The starting design is a 78-residue minibinder aimed at a methyltransferase from a viral metagenome. It lays a sheet of strands and their neighboring loops across the target's loops and helices.

Target sequence (possibly one domain of the enzyme): MIHLFCGGRSSLNKLNEELDGLKVVINFGFLYCKKFDILFWGDTIVGDKLKEIYIEKPSFKLVALEKHGGKASDWVDEYYAYKFGVFTTVWALMWLRERYDDDIYVYGLDGDGIAYYDKAVEQNSVEERIRGLKICYSQLDALPKAGIYNMNLNSPYKGFEFCR

Starting binder: MLFLEAKSEDGSKNFEIALDEDGNIYYLSAIFKKGGSYYALEPEEVDDSDKSAEEALEEYVEKVKKGEFDEKNVTRLN

Backbone model:
Amino acid sequence: MIHLFCGGRSSLNKLNEELDGLKVVINFGFLYCKKFDILFWGDTIVGDKLKEIYIEKPSFKLVALEKHGGKASDWVDEYYAYKFGVFTTVWALMWLRERYDDDIYVYGLDGDGIAYYDKAVEQNSVEERIRGLKICYSQLDALPKAGIYNMNLNSPYKGFEFCR
Amino acid sequence: MLFLEAKSEDGSKNFEIALDEDGNIYYLSAIFKKGGSYYALEPEEVDDSDKSAEEALEEYVEKVKKGEFDEKNVTRLN
Repeated sequence: MIHLFCGGRSSLNKLNEELDGLKVVINFGFLYCKKFDILFWGDTIVGDKLKEIYIEKPSFKLVALEKHGGKASDWVDEYYAYKFGVFTTVWALMWLRERYDDDIYVYGLDGDGIAYYDKAVEQNSVEERIRGLKICYSQLDALPKAGIYNMNLNSPYKGFEFCR
Repeated sequence: MLFLEAKSEDGSKNFEIALDEDGNIYYLSAIFKKGGSYYALEPEEVDDSDKSAEEALEEYVEKVKKGEFDEKNVTRLN
């Protein structure tokens, strides 16, 4: 079992629960999750923040998009060369499908375009965020969906099977 | 991030296009749907030293709409 925690606020309900299997957090989720196995990030500033907070390489596995390691580039355990898209959730799912045969449980697919760890979503109008979400859903739909489950039963994204 | 949809000049493709900025680089991505499958163009990287995100996106969109991309590097995703 793989548990992928995205930026949506519904992630917070389960983010710090003891779960069986691999726990994967993305981007600044590492600041809010007490214990996890893998950090996956797509933004250089996440690597910069890791170097600000930790004196030495942390014990969890560090996975970053190629060229996006930031100041933590020498700590990155694995780089991922992306093939399409601009969303860290999409990249993390692609990476997980290439590395593991386990089912993936996705948390925080809330459909509002807001990350609980990112207070600066202020620039975009509602219409612009809806356009971005439509493109995000198309990118999720482009993924092989077998064994990927949506843990938010109220999610507007219907492309993954729901898990009760 | 910047997002838009653009139809190819010949009308055969509807592209979903996104620009993301990280560090001093714009990352440009386009996908389109054909015959029930998604296809991705090879991603592009553009240095931000002499143009805005909006300018980089506009240039990329015009190129993509005209079919100015290497078809051998178009990847079927599903």

The binder's Met1, Phe3, Ala18 and Ile31 rest on a greasy patch formed by the target's Phe84, Val86, Phe87 and Ile135. Nearby, binder Asp22 and Tyr27 meet a more polar region around target Asp43, Thr44 and His68.

All structures here are computed, and every binding verdict is a prediction from the modeled interface, not a measurement. Each candidate is compared with the parent sequence, the best design up to that point. Replacements always refer to the binder.

## Candidate 1: E16Y

What happens when Glu16, on the second strand, becomes tyrosine?

Result: Predicted affinity is about the same, and the parent sequence stays. Glu16 lies against target Ile135 and hydrogen-bonds to target Ser138. Tyrosine touches both but makes no hydrogen bond, while binder Tyr27 loses its bond to target His68 and its contact with target Tyr82. The added packing may offset those losses.

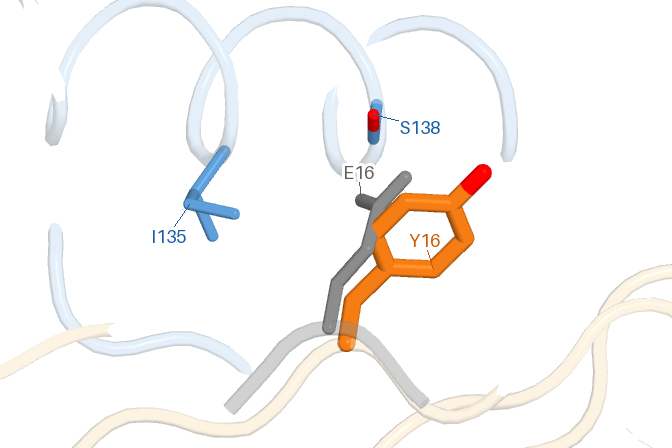
E16Y beside target Ile135 and Ser138, with the old side chain gray, the new one orange and target residues blue. These views use one predicted model apiece and draw its polar contacts as dashes; some don't hold up in repeat predictions, and the text doesn't count them.

## Candidate 2: A40Q

How does glutamine fare in place of Ala40, on the fourth strand?

Result: The candidate is predicted to bind worse and is set aside. Alanine's methyl group sits against target Phe84. The variant has no reliable pose, but a long polar side chain plausibly suits that aromatic surface poorly.

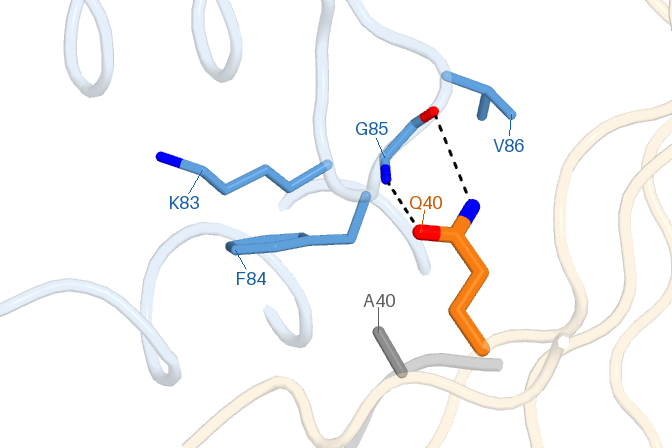
A40Q with target Lys83, Phe84, Gly85 and Val86.

## Candidate 3: P43G/E45A

What follows from trimming loop residue Pro43 and fifth-strand Glu45?

Result: The pair is predicted to weaken binding and is dropped. In the parent sequence, the proline rests on target Tyr82 and Lys83, and the glutamate forms a salt bridge with target Lys67. Glycine loosens a loop and alanine removes the charge. Either could be responsible, and the new pose is uncertain.

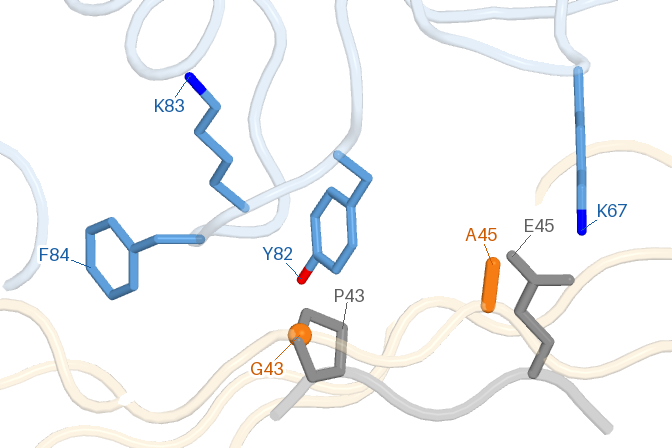
P43G/E45A with target Lys67, Tyr82, Lys83 and Phe84.

## Candidate 4: I17Y/N78A

What about tyrosine on the second strand and alanine at the C-terminus?

Result: Predicted affinity is far lower, so neither is kept. Ile17 only grazes target Ile135, while Asn78 hydrogen-bonds to the backbone of target Asp141 and touches target Ala142. A bulkier residue 17 might disturb the binder's fold, but without a trustworthy pose the contacts cannot explain so large a loss.

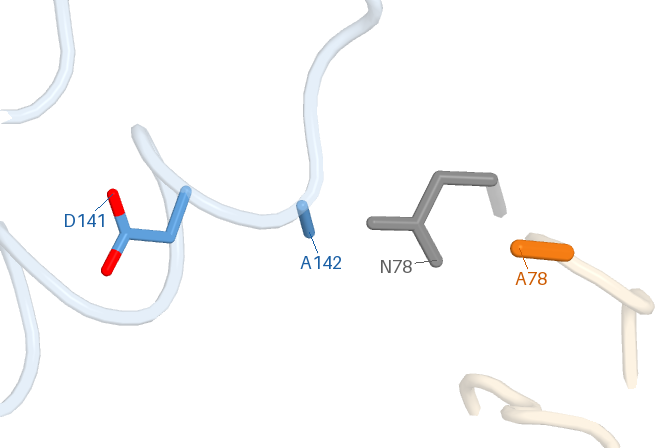
N78A near target Asp141 and Ala142, with the variant laid onto the earlier design's pose.

## Candidate 5: D22L

Asp22, on the second strand, sits near the like charge of target Asp43. What does leucine do there?

Result: D22L is predicted to bind worse and is discarded. The aspartate hydrogen-bonds to target His68 and to both the side chain and backbone of target Thr44. Leucine cannot make those side-chain bonds, which probably outweigh the repulsion, though the variant's placement is unresolved.

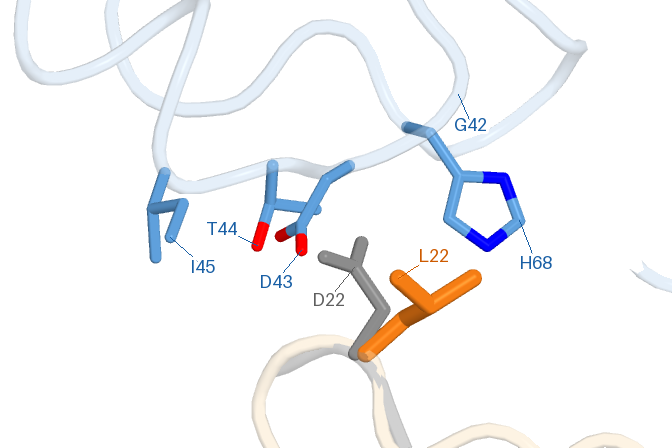
D22L with target Gly42, Asp43, Thr44, Ile45 and His68.

## Candidate 6: E16N/L41D

How do asparagine at 16 and aspartate at 41 perform together?

Result: Predicted affinity falls sharply, and the parent sequence stands. Asparagine is shorter than Glu16 and may not reach target Ile135 and Ser138. Leu41, on the fourth strand, hardly meets target Lys83, so a charge there might instead unsettle the binder itself. No dependable pose separates these possibilities.

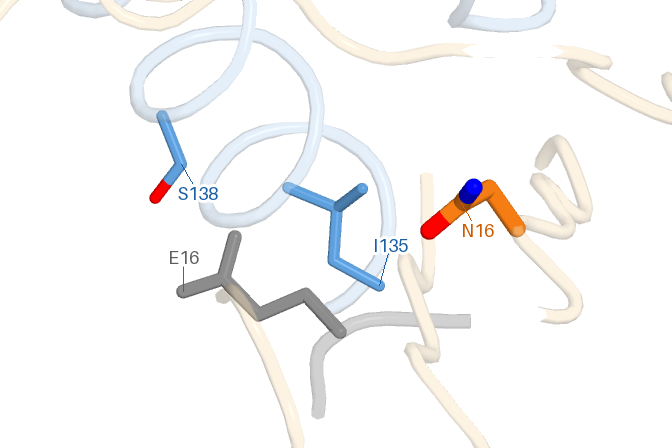
E16N near target Ile135 and Ser138, with the variant superimposed on the earlier design's pose.

## Candidate 7: A40S

What does adding a hydroxyl to Ala40 do?

Result: It is predicted to weaken binding and is not retained. The model cannot place this variant with confidence. Since small serine and long glutamine both lose ground, the surface of target Phe84 seems to prefer a nonpolar neighbor.

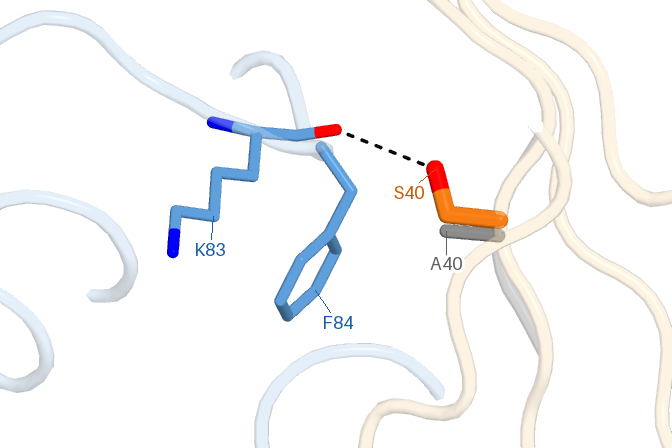
A40S beside target Lys83 and Phe84.

## Candidate 8: D22K/Y27F

What if Asp22 reverses its charge and third-strand Tyr27 loses its hydroxyl?

Result: This candidate is predicted to bind worse and goes no further. Both original residues hydrogen-bond to target His68. Phenylalanine cannot keep that bond, and lysine cannot accept hydrogen bonds as aspartate does. The pose is unclear, and the loss cannot be assigned to either replacement.

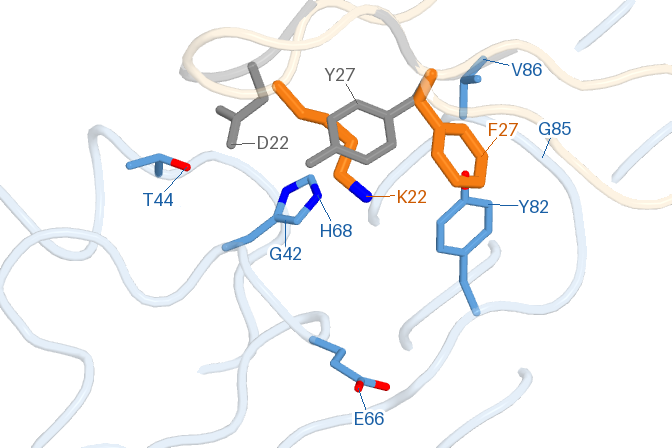
D22K/Y27F overlaid on the earlier design's pose, with target residues including Thr44, His68 and Tyr82.

## Candidate 9: A18M

How does methionine compare with Ala18, on the second strand?

Result: Predicted affinity is essentially unchanged, so alanine stays. Methionine keeps the contact with target Val86 and extends to target Ile135 and Gln139. There appears to be room, but the cost of ordering a flexible side chain may cancel the extra packing.

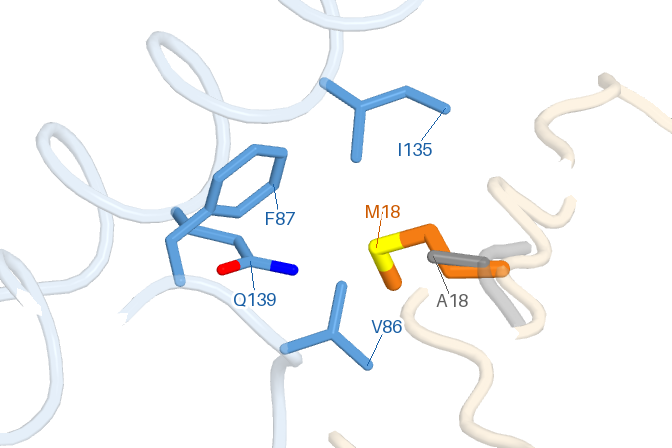
A18M among target Val86, Phe87, Ile135 and Gln139.

## Candidate 10: Y27S

What is the effect of serine at position 27?

Result: The candidate is predicted to bind far worse and is rejected. Tyr27 reaches target His68 and Tyr82, packing against both and hydrogen-bonding to the histidine. No convincing pose emerges, but serine is probably too short to span that gap.

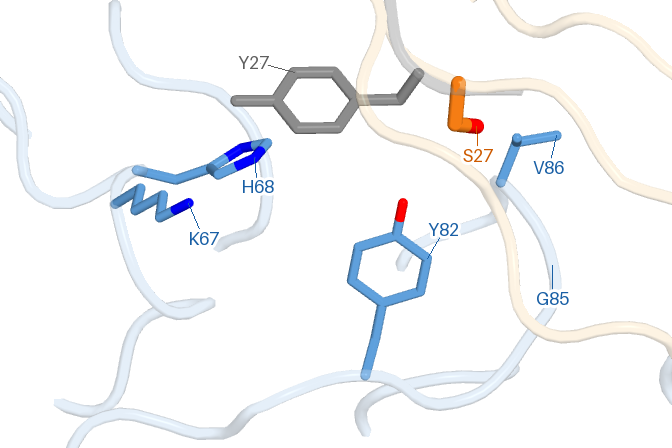
Y27S placed on the earlier design's pose, with target Lys67, His68, Tyr82, Gly85 and Val86.

## Candidate 11: D22Y/A40S

How does tyrosine at 22 combine with serine at 40?

Result: Predicted affinity is lower, and both are left behind. Tyrosine replaces the compact carboxylate that bonds to target Thr44 and His68, while serine again puts a hydroxyl by target Phe84. A40S alone already costs predicted affinity, so with no settled pose the tyrosine's share is unknown.

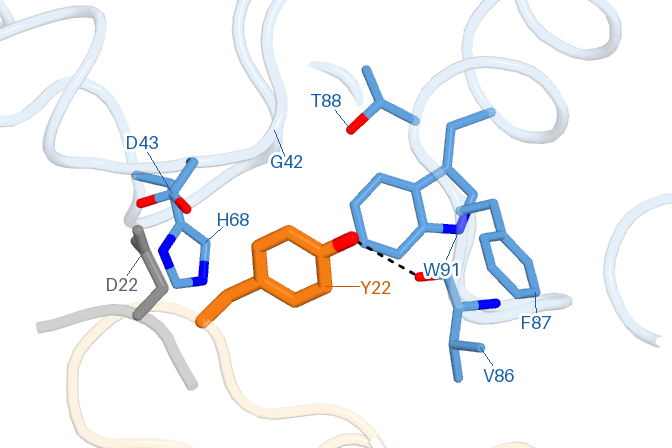
D22Y with target residues including Gly42, Asp43, His68 and Trp91.

## Candidate 12: F3V/L77I

What comes of valine on the first strand and isoleucine in the C-terminal loop?

Result: Together they are predicted to weaken binding and are not adopted. Phe3 covers target Phe87, Gly132 and Ile135, and Leu77 lies on target Phe84 and Ala142. Valine has less reach and isoleucine branches closer to the backbone, so either might spoil the fit. The variant's geometry remains uncertain.

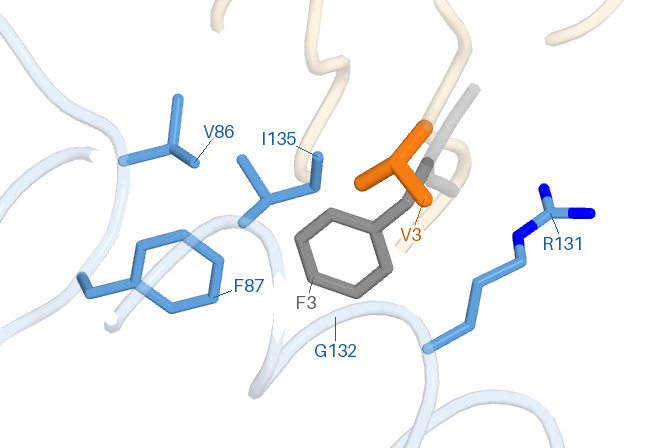
F3V with target Val86, Phe87, Arg131, Gly132 and Ile135.

## Candidate 13: S29A

What happens when third-strand Ser29 becomes alanine?

Result: S29A is predicted to bind worse, so serine remains. It sits against target Gly85 and hydrogen-bonds to that residue's backbone. Although the variant lacks a firm pose, the missing hydroxyl is the likely cause.

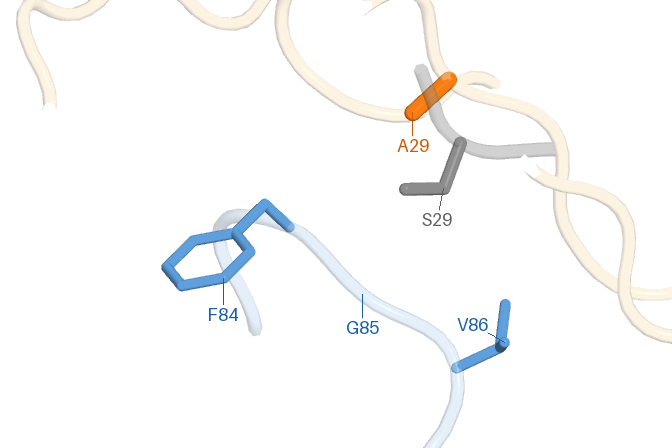
S29A near target Phe84, Gly85 and Val86, with the variant laid onto the earlier design's pose.

## Candidate 14: Y27K

How does lysine fare at position 27?

Result: Y27K is predicted to bind far better and becomes the parent sequence. Lysine gives up tyrosine's hydrogen bond to target His68 but still packs against it, and also meets target Trp91. It forms a salt bridge with target Asp43 and a hydrogen bond to the backbone of target Gly42.

Neighbors adjust too. Binder Ile25 now touches target His68, and binder Glu45 trades its salt bridge with target Lys67 for hydrogen bonds to target His68 and Tyr82. Lysine likely succeeds by offering the reach serine lacks plus a positive charge, in a spot where binder Asp20 and Asp22 crowd target Asp43.

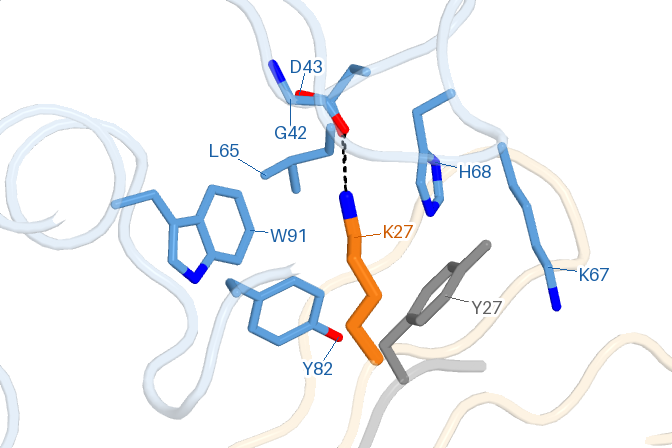
Y27K with target Gly42, Asp43, Leu65, Lys67, His68, Tyr82 and Trp91.

## Candidate 15: F3Y/Y38N

With Lys27 in place, what do tyrosine at 3 and asparagine at fourth-strand position 38 do?

Result: The pair is predicted to strengthen binding, and both enter the parent sequence. Tyr3 keeps target Ile135 but leaves Phe87 and Gly132, while Asn38 keeps target Ala142 but leaves Ser138 and Asp141. Binder Met1 gains contact with target Ile135, and binder Glu16 and Asn78 lose hydrogen bonds to the target. These mostly lost contacts do not explain the gain, and neither replacement can be credited alone.

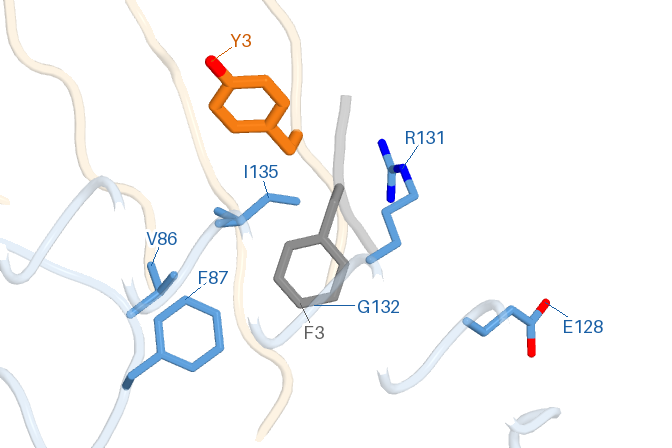
F3Y with target residues including Phe87, Arg131, Gly132 and Ile135.

## Candidate 16: E16Y/S29E

What about tyrosine at 16 together with glutamate at 29?

Result: Predicted affinity is much lower, and neither is carried forward. Glu16 now only brushes target Ser138, whereas Ser29 still bonds to the backbone of target Gly85. A larger, charged residue could fit poorly there, but the pose is unreliable and the tyrosine may also be responsible.

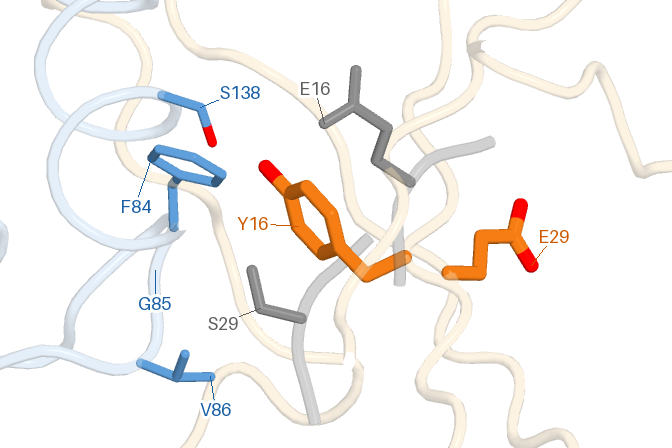
E16Y/S29E superimposed on the earlier design's pose, with target Phe84, Gly85, Val86 and Ser138.

## Candidate 17: G23L/S29E

How does glutamate at 29 pair with leucine at loop position 23?

Result: The candidate is predicted to bind far worse and is dropped. Leu23 touches target Thr44, where glycine had no steady contact. Glu29 lies along target Phe84, Gly85 and Val86 and hydrogen-bonds to target Gln139, giving up the Gly85 bond. Meanwhile binder Lys27 loses its salt bridge with target Asp43 and its contact with target Leu65, and binder Glu45 stops packing on target His68. Either replacement might be shifting the binder at the expense of these interactions.

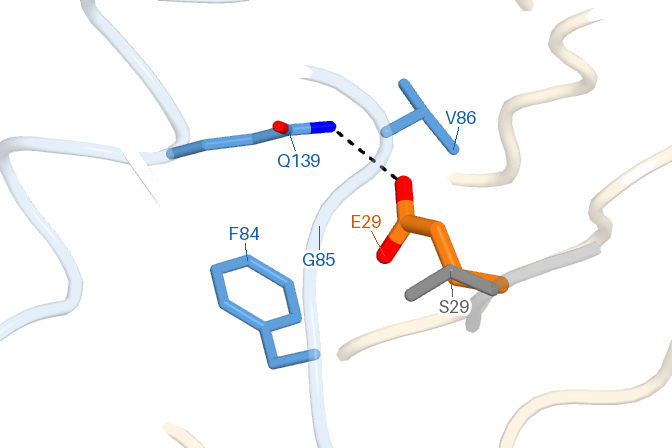
S29E with target Phe84, Gly85, Val86 and Gln139.

## Candidate 18: E16Y

What does E16Y do by itself in the current parent sequence?

Result: It is predicted to weaken binding greatly, so Glu16 stays. The glutamate's faint contact with target Ser138 gives way to a tyrosine with no steady target partner, and binder Lys27 loses its packing on target Leu65 and Tyr82. The damage may therefore be indirect. A replacement that was neutral in the starting design is costly here, and it could account for candidate 16 without S29E.

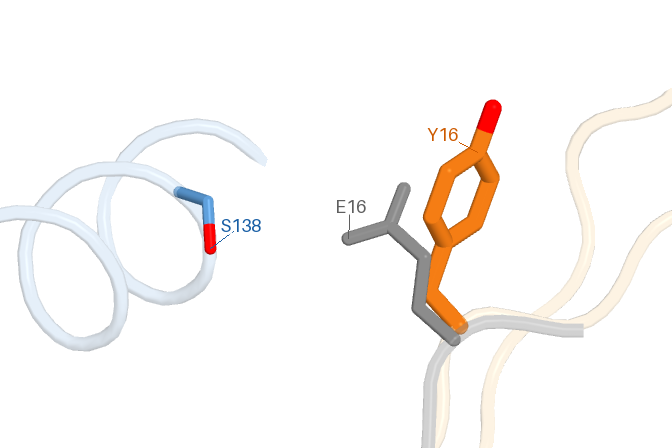
E16Y near target Ser138.

## What this target wants

The best design is candidate 15, carrying F3Y/Y27K/Y38N. It has a confidently modeled interface and is predicted to bind far better than the starting design.

Final binder: MLYLEAKSEDGSKNFEIALDEDGNIYKLSAIFKKGGSNYALEPEEVDDSDKSAEEALEEYVEKVKKGEFDEKNVTRLN

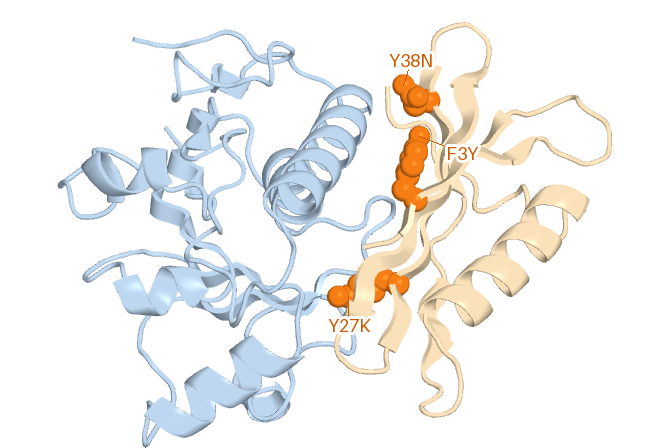
The final complex, with the target pale blue, the binder pale orange and side chains that differ from the start as orange spheres.

The predictions most clearly favor a long, positive side chain at binder position 27, reaching target Asp43 and the Gly42 backbone while packing among target Leu65, His68, Tyr82 and Trp91. Around it, they favor keeping Asp22 for hydrogen bonds to target Thr44 and His68, and Ser29 for the target Gly85 backbone. Binder Pro43 and Glu45 support this region, though they were only replaced together.

On the greasy patch, the modeled interface uses binder Met1, Ala18, Ile31, Ala40 and Leu77 to cover target Phe84, Val86 and Phe87. Tyr3 and Asn38 are favored as a pair, and extra bulk at 18 brings no predicted gain.

The predictions argue against polar replacements at 40, serine at 27, leucine at 22, alanine at 29 and, in the final design, tyrosine at 16. They also disfavor changes that add contacts locally while pulling Lys27 away from its partners.